The target was the copper resistance protein NlpE N-terminal domain-containing protein from Pontibacter.

Target sequence: MMMKNILPFFLLAALHLSSGEAQASDSNKIVPTERTSVLTTQKAAGGTYVGTIPCADCKGIKMELTLADNKAGKGKTYVLKQTYLGKPAGKNALQSTGKWFAATGNSQNPKAVIYQLIPDKAYEPLYFERLNDKTIEMLDQDQNKIAAKGNYKLQKQP

Starting minibinder sequence: MSAMFREYDREMFRLYRAGDLDGIRAAAAAYLDAVRRTFPADDPTHRTLARNVDEFLDAVFGA

All structures and binding effects described here were predicted by computation, not measured in a laboratory.

## Round 1: F39L, E55M, A59V

Together, F39L, E55M and A59V reduced predicted binding relative to the starting design, the first baseline. In the binder's third helix, Glu55 had formed a salt bridge with target Lys76 and, like Ala59, rested against target Phe101. Binder Phe39, in a loop, had only grazed the target. The variant could not be placed reliably. Methionine's lack of charge or valine's extra bulk may have contributed.

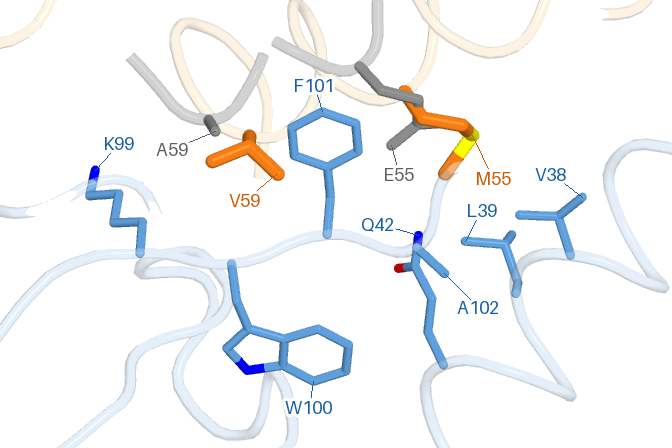
E55M and A59V are shown near target Lys99, Trp100 and Phe101, with old side chains gray, new ones orange and target residues blue. Throughout, dashed lines are the polar contacts of just the one model drawn; the text follows the consensus of the predictions, so the two can differ.

## Round 2: M4E, Y8R, Y16K

The M4E, Y8R and Y16K variant looked like a worse binder than the baseline in the prediction. In the binder's first helix, Met4 had lain against target Phe10 and Ala13, Tyr8 had brushed target Ile6, and Tyr16 had packed against target Ile118. Placing charges beside these nonpolar partners was plausibly unfavorable, but no dependable pose emerged to show which replacement mattered.

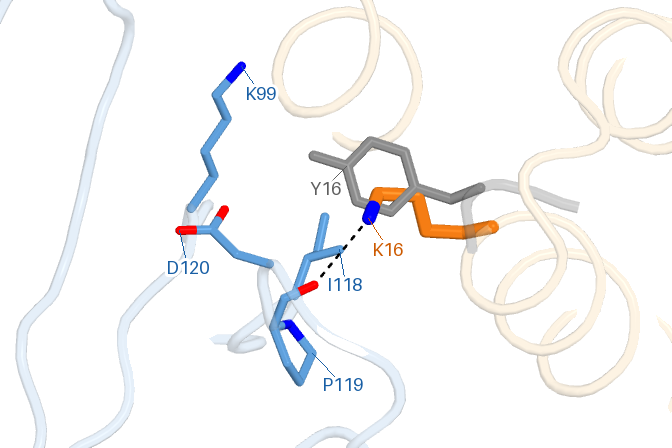
Y16K is shown with target Ile118, Pro119 and Asp120.

## Round 3: N52P

Against the baseline, N52P likely lost on predicted binding, and by a wide margin. Binder Asn52, in the third helix, had packed against target Ala103 and hydrogen-bonded to the backbone of target Thr104. The variant's position was uncertain. Proline cannot form that side-chain bond and tends to disrupt helices, and either could explain the loss.

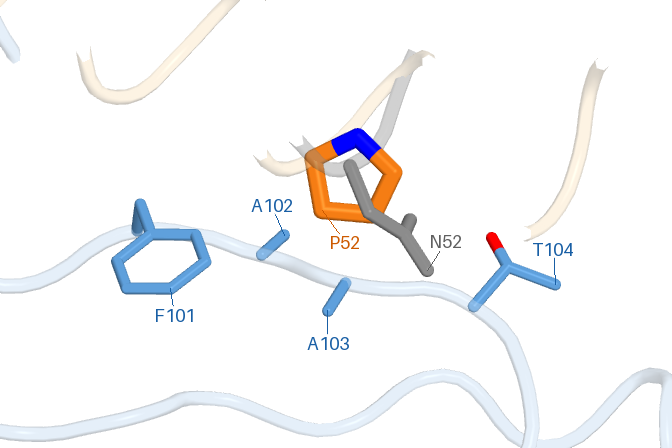
N52P is overlaid on the earlier pose beside target Ala103 and Thr104.

## Round 4: E7H

When E7H was modeled, it appeared to leave binding essentially unaffected, and it was not retained. Binder Glu7, in the first helix, had touched target Phe9, whereas histidine touched target Ile6 in a shifted pose. Binder Arg10 lost its salt bridge with target Asp142, and binder Arg17 its hydrogen bond to the backbone of target Ala122. The contacts did not explain why these losses cost so little.

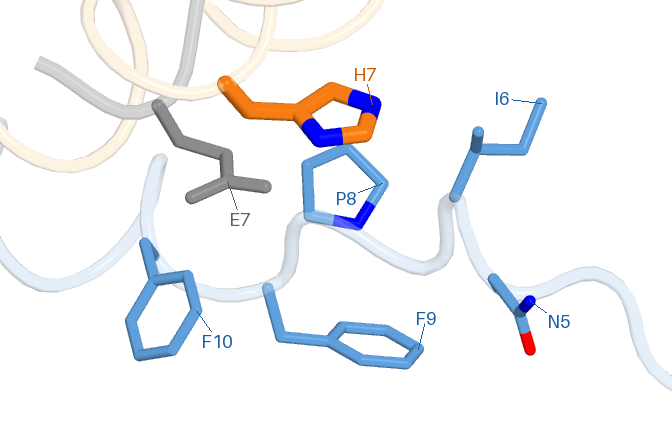
E7H is shown with target Ile6, Pro8 and Phe9.

## Round 5: R10K, F13W, Y16F, T45V

The computed effect of R10K, F13W, Y16F and T45V on binding was a large reduction. Binder Arg10 had bonded to target Asp142 and the backbone of Gln141. Binder Phe13 had lain against target Pro119, Glu124 and Pro125, and Tyr16 against target Ile118, while Thr45 in the third helix was peripheral. No reliable complex was obtained. The larger tryptophan may have crowded its site, although its effect was not isolated.

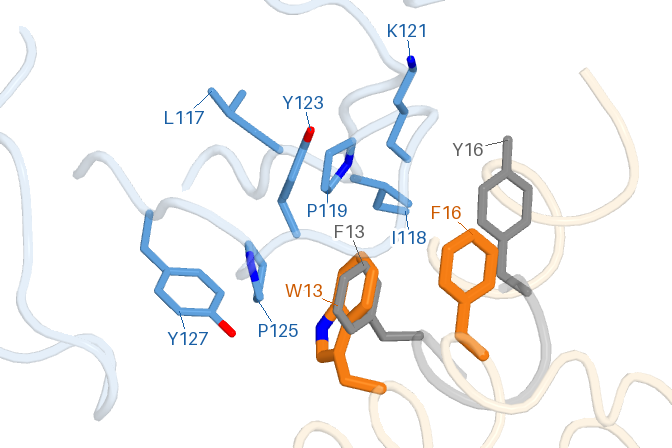
F13W and Y16F are shown with target Ile118, Pro119, Pro125 and Tyr127.

## Round 6: T45S, T48V, E55K

T45S, T48V and E55K sharply reduced predicted binding. In the binder's third helix, Thr45 had scarcely reached the target, Thr48 had packed against target Thr104, and Glu55 had paired with target Lys76. The variant had no well-defined pose. Lysine at position 55 would put like charges together, a plausible penalty, though the other replacements may have shared responsibility.

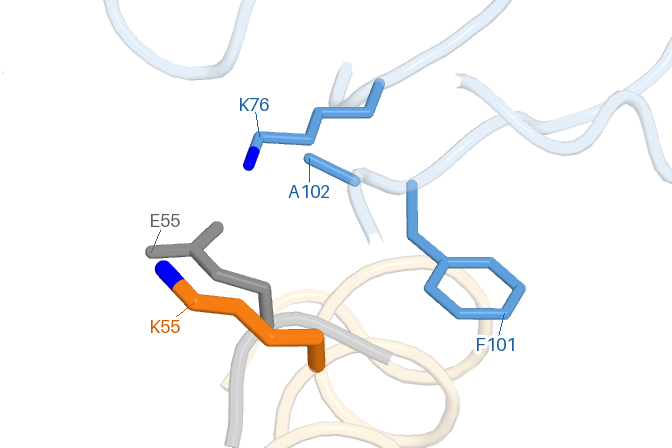
E55K is shown with target Lys76 and Phe101.

## Round 7: D9L, R17Y, D43V

As modeled, the D9L, R17Y and D43V variant looked neither better nor worse than the baseline, which was kept. At binder position 9, leucine exchanged aspartate's hydrogen bonds to target Gln116 and Gln143 for packing against Phe101. Binder Tyr17 replaced arginine's bond to the target Ala122 backbone with bonds to the Pro119 and Lys121 backbones, and packed against Lys121 and Ala122. Binder Val43, in a loop, made no persistent contact.

In the shifted pose, binder Arg6 gained a hydrogen bond to target Ser107, and binder Phe13 left target Pro119. Gains and losses may have offset each other.

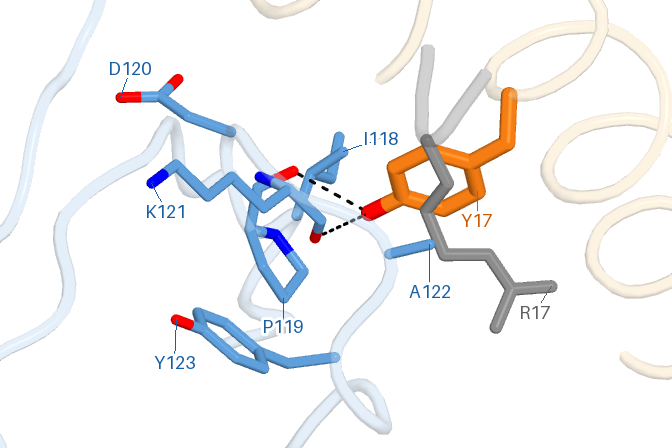
R17Y is shown with target Pro119, Lys121 and Ala122.

## Round 8: Y31I, A34Y, T48S, E55V

Against the baseline, Y31I, A34Y, T48S and E55V likely lost heavily on predicted binding. In the binder's second helix, Tyr31 had touched target Phe10, while Ala34 had no lasting target contact. The other replacements trimmed the side chain facing target Thr104 and removed the charge facing target Lys76. Losing Glu55 was again a possible cause, but the complex was too uncertain to confirm it.

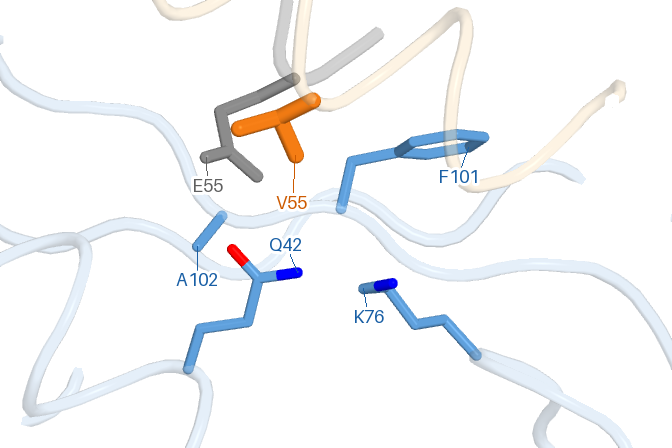
E55V is shown with target Lys76 and Phe101.

## Round 9: R6L, R10K, F13H

Modeled together, R6L, R10K and F13H appeared to enhance binding greatly, and this variant became the baseline. The pose shifted. Binder Leu6 still packed against target Asp142 but lacked arginine's salt bridge. Binder Lys10 kept its own bridge to Asp142 while giving up the bond to the target Gln141 backbone.

Where Phe13 had touched target Pro119, Glu124 and Pro125, binder His13 packed against Ile118 and Pro125 and hydrogen-bonded to Gln116. A compact ring with polar nitrogens may have suited this partly polar site, although no replacement could be credited alone. R10K had also been in the round 5 variant, so it did not ensure a gain.

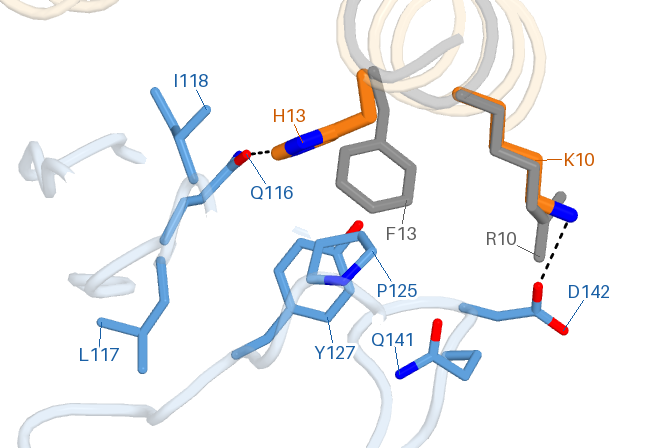
F13H and R10K are shown with target Gln116, Ile118, Pro125 and Asp142, the old binder superimposed on the new pose.

## Round 10: D9K, E55L, F56Y

The predicted effect of D9K, E55L and F56Y on binding was a steep reduction. Binder Asp9 had hydrogen-bonded to target Gln116 and Gln143, and binder Glu55 had engaged target Gln42, Lys76 and Phe101. Binder Phe56 had packed against target Phe101 and Ile118, a nonpolar patch where an added hydroxyl might fit poorly. All these contacts were at risk, and no trustworthy pose was available to separate the effects.

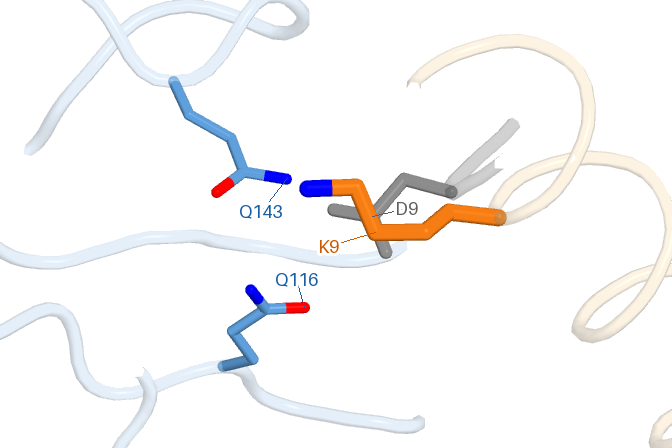
D9K is shown with target Gln116 and Gln143.

## Round 11: F5T

F5T left predicted binding much as it was and was not adopted. Binder Phe5 had packed against target Phe101 in the starting design, but in this baseline it only skimmed target Gln116. Threonine made no consistent contact, and the shifted pose lacked the salt bridge between binder Lys10 and target Asp142. The aromatic ring therefore seemed dispensable here.

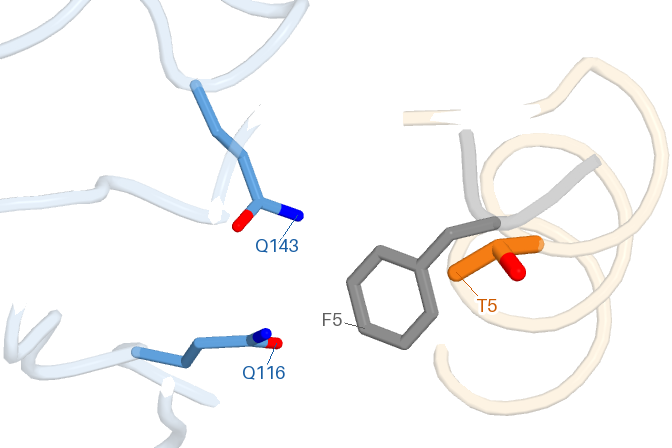
F5T is shown with target Gln116 and Gln143.

## Round 12: R17I

The R17I variant looked like a much worse binder than the baseline in the model. Binder Arg17, in the first helix, had packed against target Ala122, and isoleucine touched both Lys121 and Ala122 in a shifted pose. These contacts did not account for the loss. This target loop may prefer a side chain with a polar tip, which would also fit the tolerance of tyrosine in round 7.

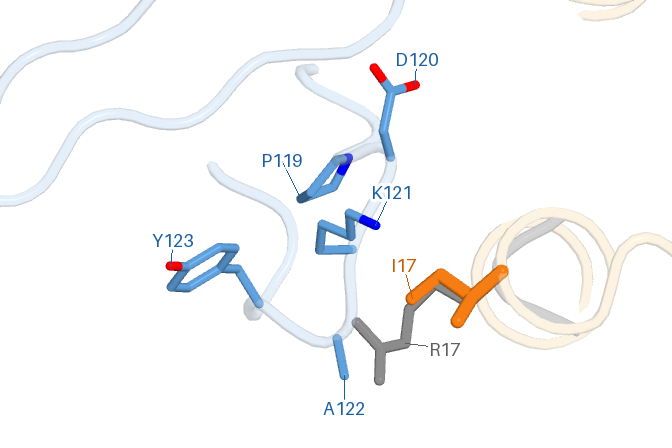
R17I is shown with target Lys121 and Ala122, the old binder superimposed on the new pose.

## Round 13: L6K, R17M, T48H, D54F

Against the baseline, L6K, R17M, T48H and D54F likely lost substantially on predicted binding. Binder Lys6 stayed against target Asp142 and added a hydrogen bond to Ser107. Binder Met17 touched target Lys121 and Ala122, as isoleucine had. Binder His48 maintained contact with target Thr104, and position 54 remained without a steady partner.

As the pose moved, binder Asp9 and His13 lost their bonds to target Gln116, and His13 left target Ile118. These losses, or the nonpolar residue at position 17, may have driven the decline.

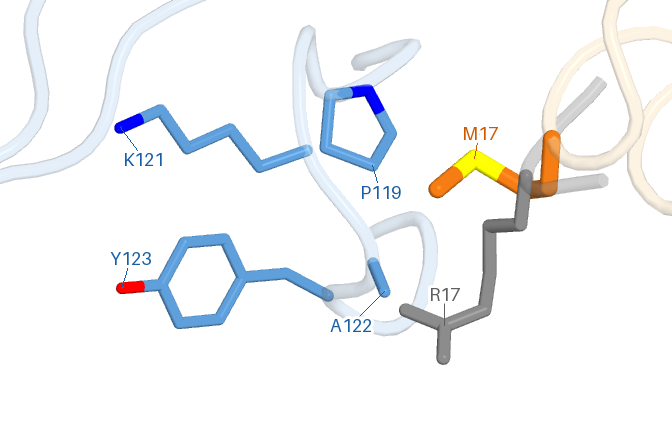
R17M is shown with target Lys121 and Ala122.

## Round 14: N52V

When modeled, N52V appeared to impair binding severely. Binder Asn52 had still contacted target Ala103 and the Thr104 backbone, and the variant could not be positioned with confidence. Like proline, valine offers no side-chain hydrogen bond and is not an ideal helix former. Together, these single replacements suggested that the amide helped anchor the third helix to the target strand.

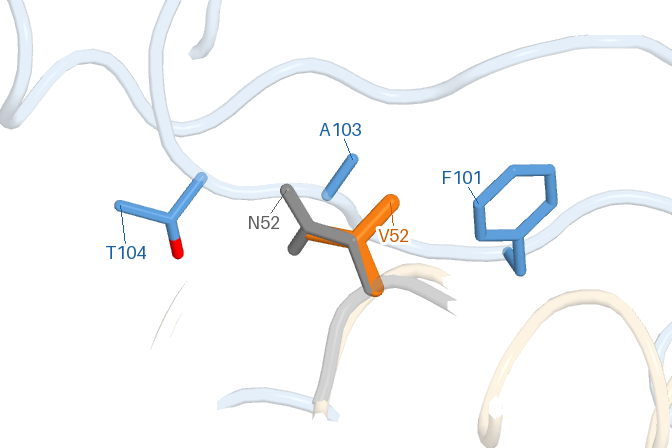
N52V is overlaid on the earlier pose beside target Ala103 and Thr104.

## Round 15: L6I

The computed effect of L6I on binding was an improvement, making this variant the baseline. Binder Ile6 packed against target Asp142, as leucine had. The pose shifted, and the backbone of binder Met1 gained a hydrogen bond to target Ser107. The different branching may have reseated the start of the helix, though the local contact gave no clear explanation.

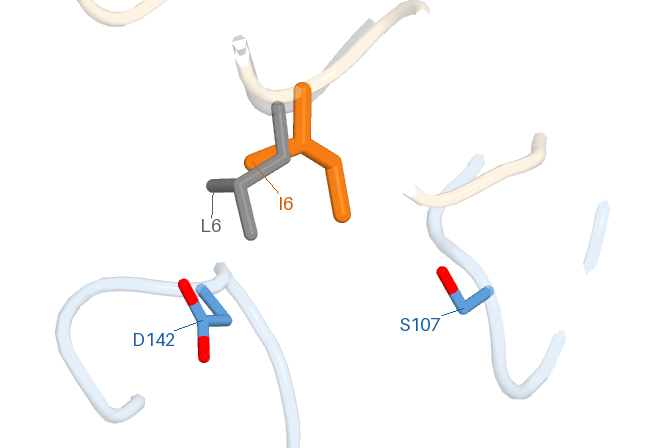
L6I is shown with target Ser107 and Asp142, the old binder superimposed on the new pose.

## Round 16: I6L, E7A, D9N, Y16T

I6L, E7A, D9N and Y16T together boosted predicted binding and were retained. Binder Leu6 kept the contact with target Asp142, and position 7 had no stable partner before or after. Binder Asn9 preserved the hydrogen bonds to target Gln116 and Gln143 without aspartate's charge, while the smaller Thr16 still reached target Ile118.

In the shifted pose, binder His13 gained packing against target Tyr127, and binder Met1 left target Gly105. Removing negative charge near target Asp142 or easing the fit around His13 may have helped, but neither was tested separately.

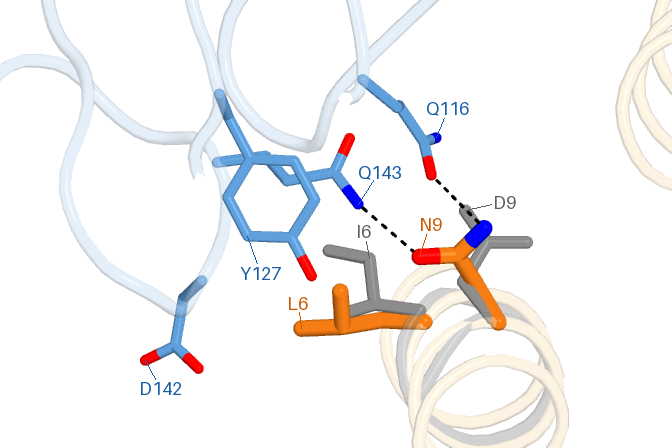
D9N and I6L are shown with target Gln116, Asp142 and Gln143, the old binder superimposed on the new pose.

## What the predictions favored

The round 16 design was the best overall, with a confidently modeled interface and far better predicted binding than the start. It carried R6L, E7A, D9N, R10K, F13H and Y16T.

Final sequence: MSAMFLAYNKEMHRLTRAGDLDGIRAAAAAYLDAVRRTFPADDPTHRTLARNVDEFLDAVFGA

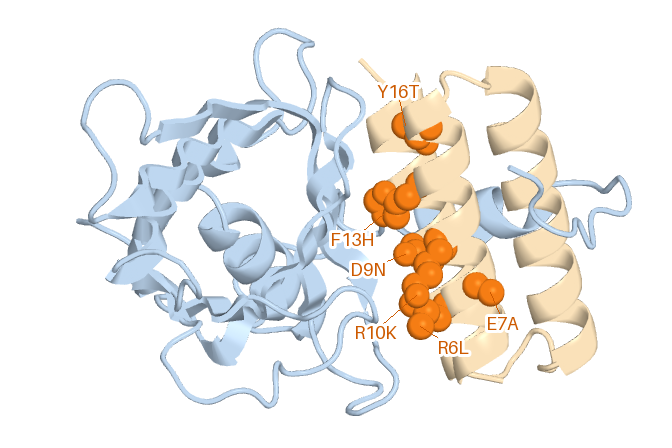
The final complex is shown with the target pale blue, the binder pale orange and side chains that differ from the start as orange spheres.

On the binder's first helix, the predictions favored leucine or isoleucine at position 6 and a positive charge at 10, both facing target Asp142. They favored a hydrogen-bonding side chain at 9 for target Gln116 and Gln143, and histidine at 13, bonding to Gln116 and packing against Ile118, Pro125 and Tyr127. Threonine sufficed at 16, and Arg17 ultimately formed a salt bridge with target Glu124. Positions 5 and 7 appeared tolerant.

On the third helix, the favored design kept Asn52 bonded to the target Thr104 backbone, with Thr48 and Arg51 also engaging Thr104. Binder Glu55 paired with target Lys76, Phe56 covered target Phe101 and Ile118, and Ala59 rested against Phe101.

The predictions argued most directly against proline or valine at binder position 52 and isoleucine at 17. They also favored keeping the negative charge at 55, since every variant lacking it fared worse, although each carried other replacements too.